# Editing a nanobody against a FrmR-family regulator

The nanobody covers a largely helical, arginine-rich surface of a FrmR-family DNA-binding transcriptional regulator from Actinomycetota. All structures and binding outcomes here are computed, not measured.

Target: MSGTTKGDLFLRLRRIEGQIRGISKMVEEDRYCPEILDQVSAATRALERVALAILDDHVSHCVVEAVKLGGEEQEAKLREASTAIARLVRT

Starting nanobody: QVQLVESGGGLVQSGDSLRLSCTASGRGFSDYDFGWYRQAPGKRRELVADINTEGDPLYADSVKGRFTISRDNTKDTVYLQMNSLKPEDTAVYYCNAWNFLTNKEYWGKGTQVTVSS

The predicted pose of the binder on its target:
Amino acid sequence: MSGTTKGDLFLRLRRIEGQIRGISKMVEEDRYCPEILDQVSAATRALERVALAILDDHVSHCVVEAVKLGGEEQEAKLREASTAIARLVRT
Amino acid sequence: QVQLVESGGGLVQSGDSLRLSCTASGRGFSDYDFGWYRQAPGKRRELVADINTEGDPLYADSVKGRFTISRDNTKDTVYLQMNSLKPEDTAVYYCNAWNFLTNKEYWGKGTQVTVSS
């Protein structure tokens, strides 16, 4: 994982950590449920963006390495990228 | 809602220290996580340091061991102590506040730091 991508992910994850703290505080305070659900939805979407960023970085790495390789090694690297994509699509 | 005013920037020589201050006006200082970002000409704005409401800091690798972020909840102020400054630290430094309850973000106008060799 590149240093720039890693730094961006750390920032996003710090923000998600704060969102979870905010949700916990809203629950403790017995805040209006739809407000809490809105914040849960926001945190879920933020995590999905993190997952997509991780996948994008991995697939890009796989493609770059596959270009340098041939034969079975190239095919294996491309299958690795496909497997990562399938994993994110499936639960 | 919060307004942020940075101060403490300036021109210094390599090896010197500076302390930046970011004073937040508005309600709910304790509902914010704060950060310092910097942007050099021709480069993307990058995180320098971040501090959450519990006082836990996060630093960019390029500044670890030289910079210290802190917050004073009694003065509604966030600080960035910058030691052992290098010419590479030259940038506009921005204060950032992020409300972790509402997911809203606020920025200061920035303060210039210039480090000459």
């Amino acid at each position: 994982m590149s240093g720039t991508t890693k730094g961006d992910l750390f920032l996003r994850l710090r923000r998600i950590e704060g969102q979870i703290r905010g949700i916990s505080k809203m629950v403790e305070e017995d805040r209006y449920c739809p407000e809490i659900l809105d914040q849960v939805s926001a945190a879920t979407r933020a995590l999905e963006r993190v997952a997509l960023a991780i996948l994008d970085d991995h697939v890009s790495h796989c493609v770059v390495e596959a270009v340098k390789l041939g034969g079975e090694e190239q095919e294996a690297k491309l299958r690795e990228a496909s497997t990562a994509i399938a994993r994110l699509v499936r639960t | 809602q919060v307004q942020l005013v940075e101060s403490g920037g300036g021109l210094v020589q390599s090896g010197d220290s500076l302390r930046l201050s970011c004073t937040a006006s508005g309600r709910g200082f304790s509902d914010y996580d704060f950060g310092w970002y910097r942007q050099a000409p021709g480069k993307r704005r990058e995180l320098v340091a971040d501090i959450n409401t519990e006082g836990d800091p996060l630093y960019a690798d390029s500044v670890k061991g030289r910079f210290t972020i802190s917050r004073d909840n009694t003065k509604d102020t966030v600080y960035l102590q910058m030691n052992s400054l290098k010419p590479e630290d030259t940038a506009v430094y921005y204060c950032n506040a992020w409300n972790f309850l509402t997911n809203k973000e606020y920025w200061g106008k920035g303060t210039q730091v210039t480090v000459s060799s």

Numbering is sequential along each chain, not by an antibody scheme. Binder residues D31, D33, D50 and E105 initially form salt bridges with target K25, R21, R14 and R15, respectively. Binder W98, F100 and L101 cover the target helix between R15 and K25. Each variant is compared with the template, the best design so far.

## E54A/T102L

With E54A/T102L installed, the nanobody is predicted to be an inferior binder. In the template, E54 in CDR2 grazes target R21, and T102 in CDR3 grazes target Q39. Both polar groups give way to hydrocarbon, but the variant cannot be placed reliably, so the cause is unresolved.

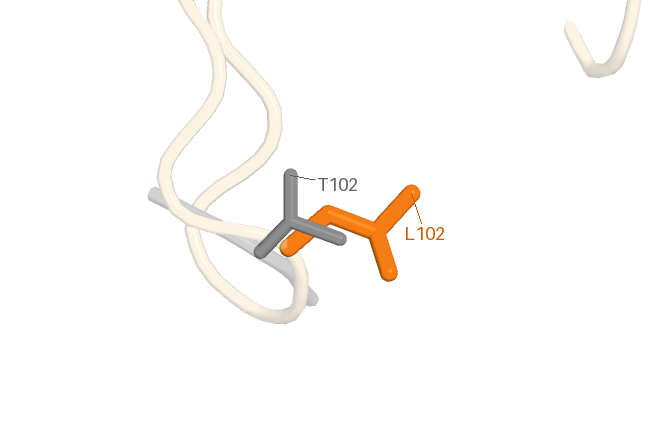
T102L overlaid on the earlier pose, with the old side chain gray, the new one orange and no target residue (blue in other close-ups) near enough to draw. Dashes in these pictures mark polar contacts in a single prediction; a bond that most other predictions lack is treated as absent in the text.

## N52S

N52S leaves predicted affinity about as it is. Either side chain at this CDR2 position only brushes target R14 and R21, suggesting that the amide contributes little. The template stays.

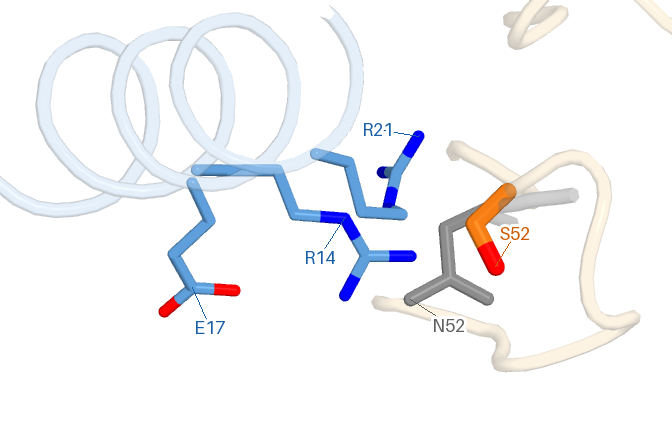
N52S with target R14, E17 and R21.

## G28D/D33N

G28D/D33N probably impairs binding in the model. Within CDR1, G28 has no persistent target contact, while D33 pairs with target R21. Neutralizing D33 or restricting the flexible glycine could be responsible, but no dependable pose emerges.

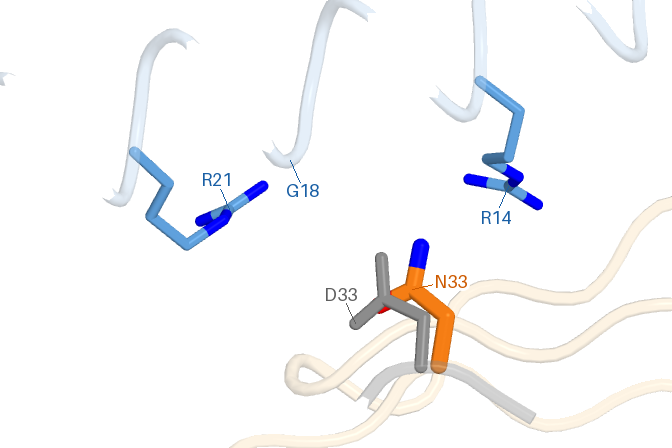
D33N with target R14, G18 and R21.

## I51E/F100S

With I51E/F100S in place, computed binding roughly matches the template's, and neither edit is kept. CDR2 position 51 remains marginal to target R14. In CDR3, F100 lies against target G18 and G22, whereas serine touches G18 and hydrogen-bonds to its backbone.

Binder N52 and L58 gain packing on target R14 and L11, respectively, while the D33 bridge to R21 disappears. These changes may offset one another.

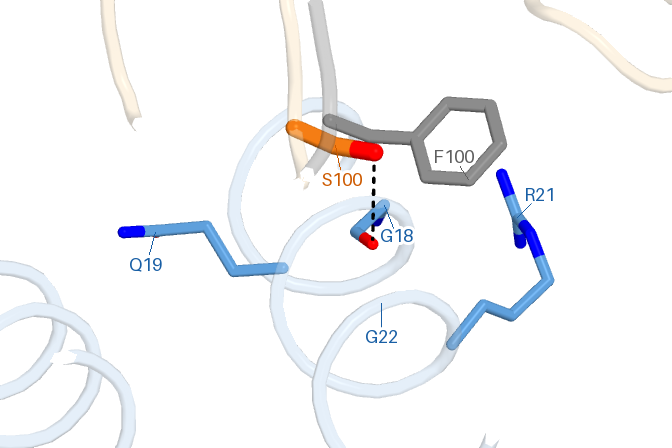
F100S with target G18, Q19, R21 and G22.

## N96D/N103Y

N96D/N103Y is expected to make a poorer binder. In the template's CDR3, N96 hydrogen-bonds to target R15, and N103 sits at the edge of target Q19 and Q39. Aspartate could complement the arginine, while tyrosine needs more room, but the variant's placement is too uncertain to test either idea.

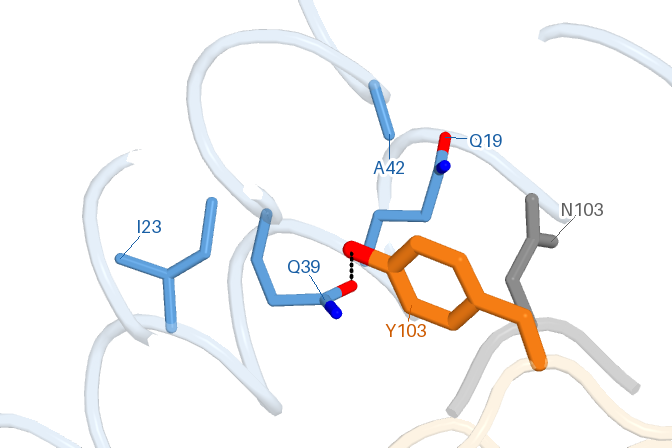
N103Y with target Q19, I23, Q39 and A42.

## W98N/L101Y

W98N/L101Y weakens predicted affinity. In CDR3, W98 rests on target R15, G18 and Q19, and L101 on G22 and K25. Losing the broad indole or enlarging the leucine may spoil this fit, although the new contacts cannot be resolved.

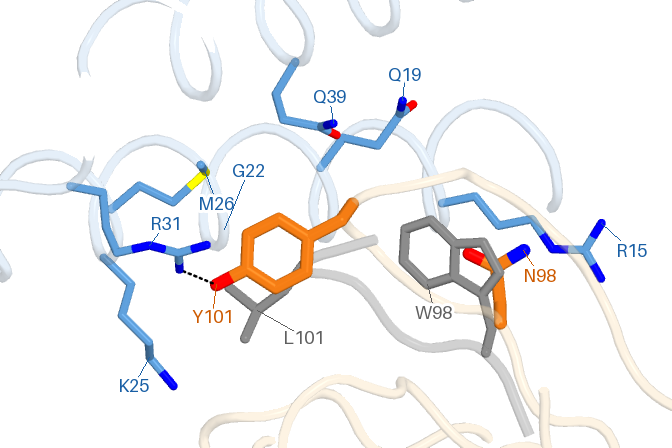
W98N/L101Y with target R15, Q19, G22, K25, M26, R31 and Q39.

## D50E/N103G

Modelling suggests that D50E/N103G impairs binding. D50 in CDR2 forms a salt bridge with target R14, and glutamate keeps the charge but lengthens its reach. Glycine removes the N103 side chain beside target Q19 and Q39. No reliable pose is available to separate these effects.

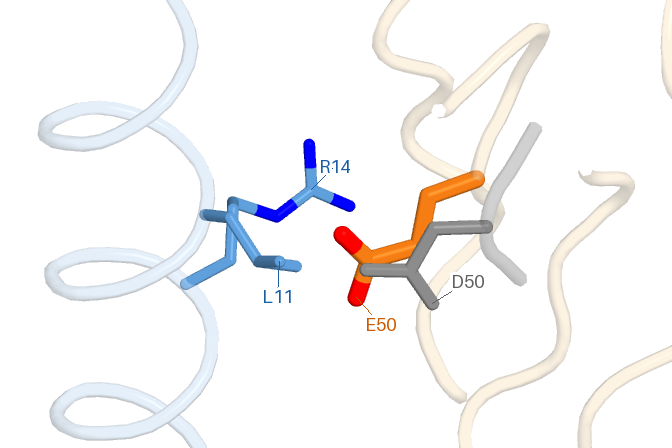
D50E with target L11 and R14.

## D50E/E105K

With D50E/E105K in place, modelled binding is weaker than the template's, and the pose is again uncertain. Besides lengthening the partner of target R14, this variant reverses the charge of CDR3 residue E105, which pairs with target R15. Repulsion is plausible, though D50E is common to both this loss and the previous one.

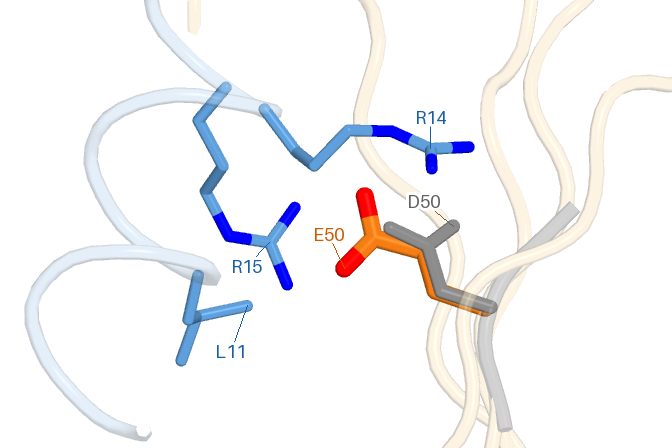
D50E with target L11, R14 and R15.

## P57V

P57V is predicted to give an equivalent binder. Proline and valine at this CDR2 position both make only glancing contact with target R14, so the ring appears dispensable. The starting design remains the template.

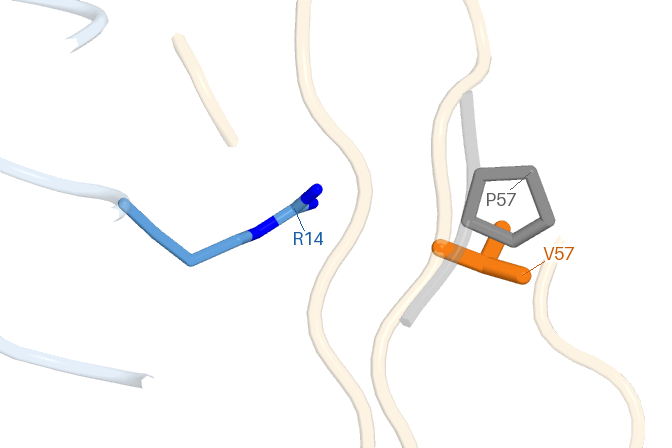
P57V with target R14.

## T53S

T53S improves predicted affinity and becomes the template. Threonine at this CDR2 position hardly reaches target R21, whereas serine hydrogen-bonds to it. Both carry a hydroxyl, so removing the methyl group may allow a better orientation. Binder N103 also settles against target Q19.

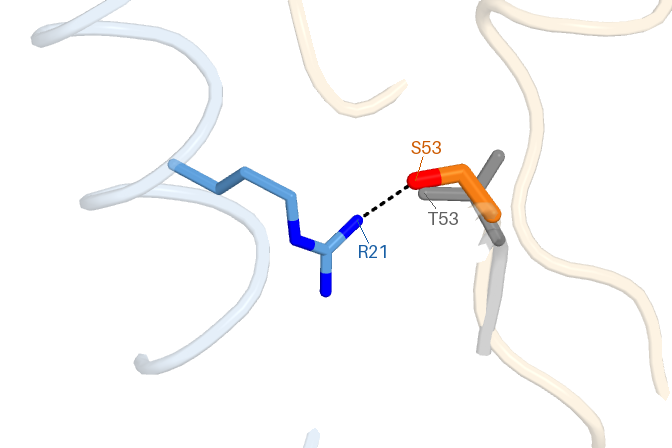
T53S with target R21.

## S53L

S53L probably impairs binding, according to the model, and serine stays. Leucine cannot make the hydrogen bond to target R21 and only skims it, while binder D50 loses packing on target R14. The position seems to favor a small, well-oriented hydroxyl.

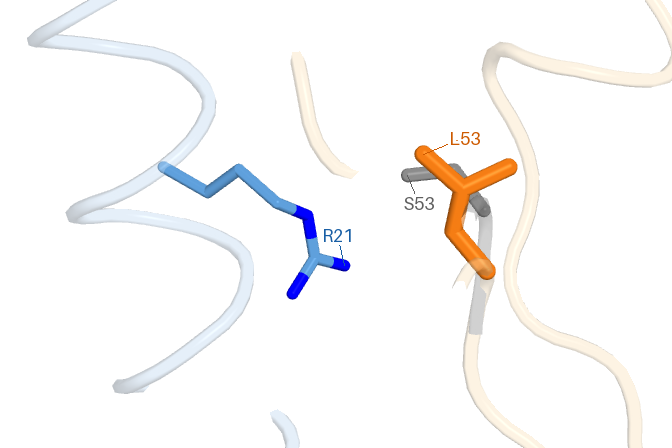
S53L with target R21.

## F100N/N103S

With F100N/N103S in place, computed binding is stronger than the template's, and both CDR3 edits are carried forward. F100 covers target G18, R21 and G22, but asparagine touches only G18. At position 103, packing on target Q19 gives way to serine hydrogen bonds with Q19 and Q39, which may outweigh the lost aromatic surface.

The charge pairs also shift. Binder D33 moves from target R21 to R15, and D50 adds a bridge to R15 as E105 loses its own. N52 gains packing on target R14 while D50 loses it. Neither edit can be credited alone.

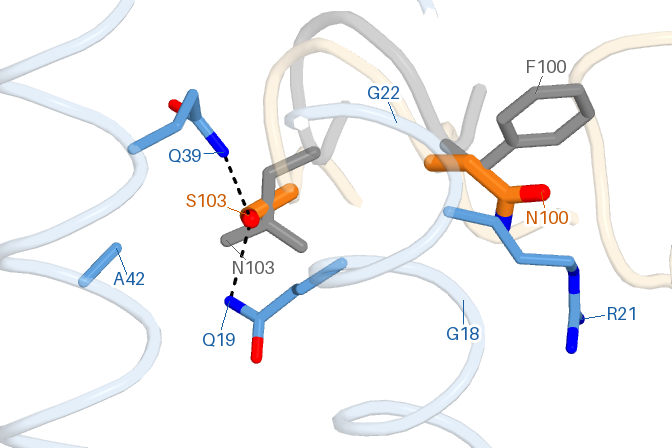
F100N/N103S with target G18, Q19, R21, G22, Q39 and A42.

## N96D

With N96D alone installed, the binder is expected to be about equivalent, and the edit is not kept. N96 now makes little contact with target R15, whereas aspartate forms a salt bridge. Binder E105 regains its bridge to R15, but D33 and D50 lose theirs. The arginine appears to exchange partners without net benefit.

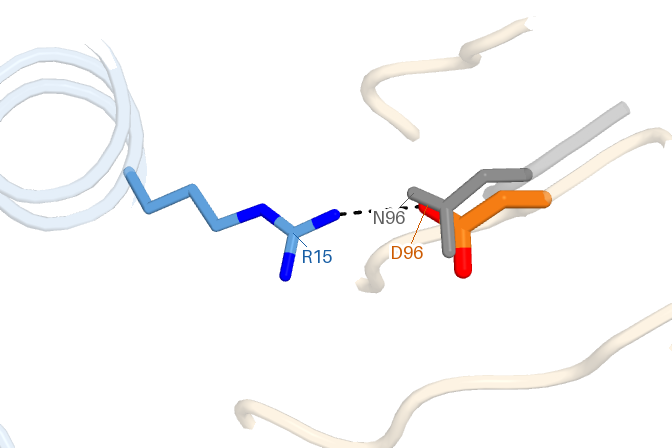
N96D with target R15.

## N52D

N52D leaves predicted affinity essentially unchanged, so the template stands. Aspartate retains the packing on target R14 and adds salt bridges to R14 and R21, but lies near the like-charged target E17.

Binder D33 returns to R21, and Y37 and N96 hydrogen-bond to R15, which loses its bridges to D33 and D50. Repulsion and rearrangement may cancel the new attractions.

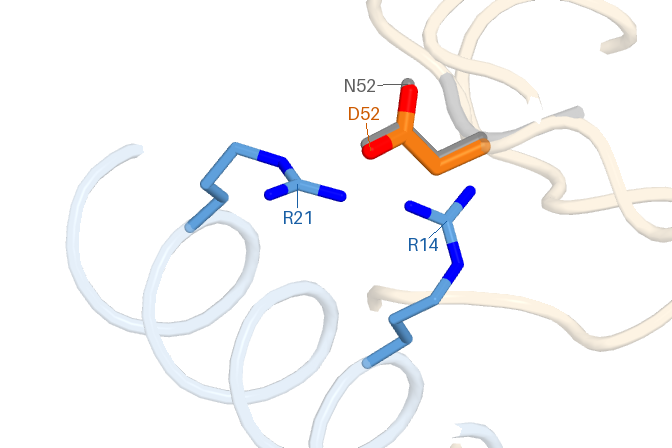
N52D with target R14 and R21.

## D31Q/D50N

D31Q/D50N is predicted to impair binding severely and is discarded. In CDR1, the D31 salt bridge to target K25 fades to a faint contact. D50 touches target L11 and bridges R14 and R15, whereas asparagine offers only a hydrogen bond to R14.

Target R15 gains binder N96 and E105 as partners but loses D33, and the backbone hydrogen bond from binder L101 to target Q39 disappears. Removing two charges from a basic interface likely explains the loss, though their shares are unknown.

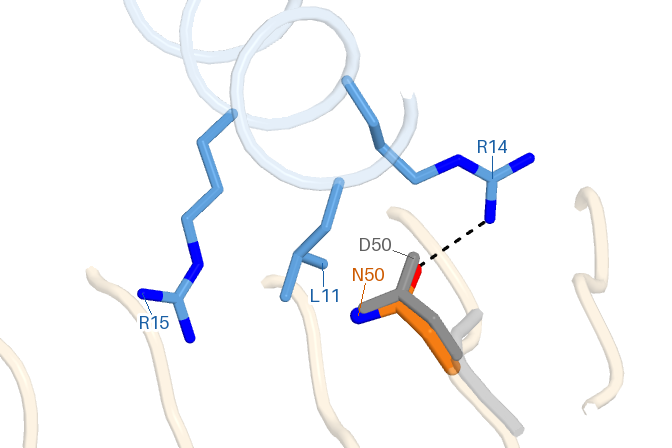
D50N with target L11, R14 and R15.

## E54Q/N96W

With E54Q/N96W in place, modelled binding is stronger than the template's, and both edits are kept. Glutamine preserves the packing of E54 on target R21 but gives up its salt bridge. Tryptophan turns a marginal contact with target R15 into packing, and binder D33 also packs on that arginine. An indole suits arginine's flat, charged group and may drive the gain, but neither edit is tested alone.

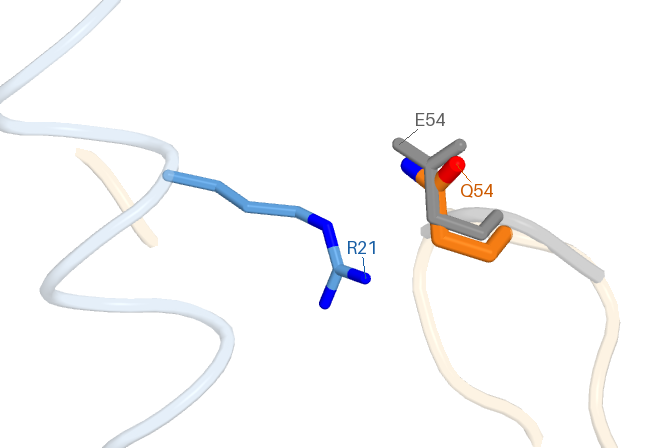
E54Q with target R21.

## Final design

The best design carries T53S/E54Q/N96W/F100N/N103S. Its predicted binding is far better than that of the start, with moderate confidence in the interface.

Final nanobody: QVQLVESGGGLVQSGDSLRLSCTASGRGFSDYDFGWYRQAPGKRRELVADINSQGDPLYADSVKGRFTISRDNTKDTVYLQMNSLKPEDTAVYYCWAWNNLTSKEYWGKGTQVTVSS

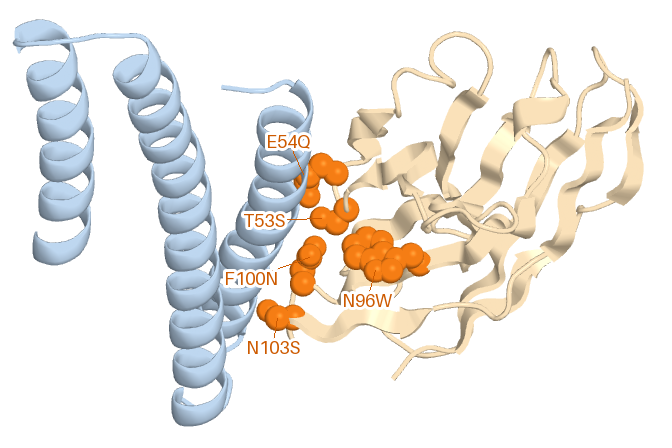
The final complex, with the target pale blue, the binder pale orange and side chains that differ from the start as orange spheres.

## What the target wants from a binder

The predictions favor short acidic side chains facing the basic helix: binder D31 at target K25, D33 at R15, and D50 at R14 and R15. Packing surrounds these pairs, with binder W96 and W98 on target R15, L101 on G22 and K25, L47 on L11, N52 and L58 on R14, and Q54 on R21.

Small polar residues suit the margins. Serine is the best residue tried at binder position 53, although its hydrogen bond to R21 is not evident in the final model. Binder S103 bonds to target Q19 and Q39, and position 100 needs no aromatic ring.

The predictions disfavor leucine at position 53 and, on the evidence of paired edits only, neutralizing D31, D33 or D50, lengthening D50, reversing the charge of E105, or replacing W98 and L101. Extra acids at positions 52 and 96 bring no predicted gain, apparently because they reshuffle the existing salt bridges.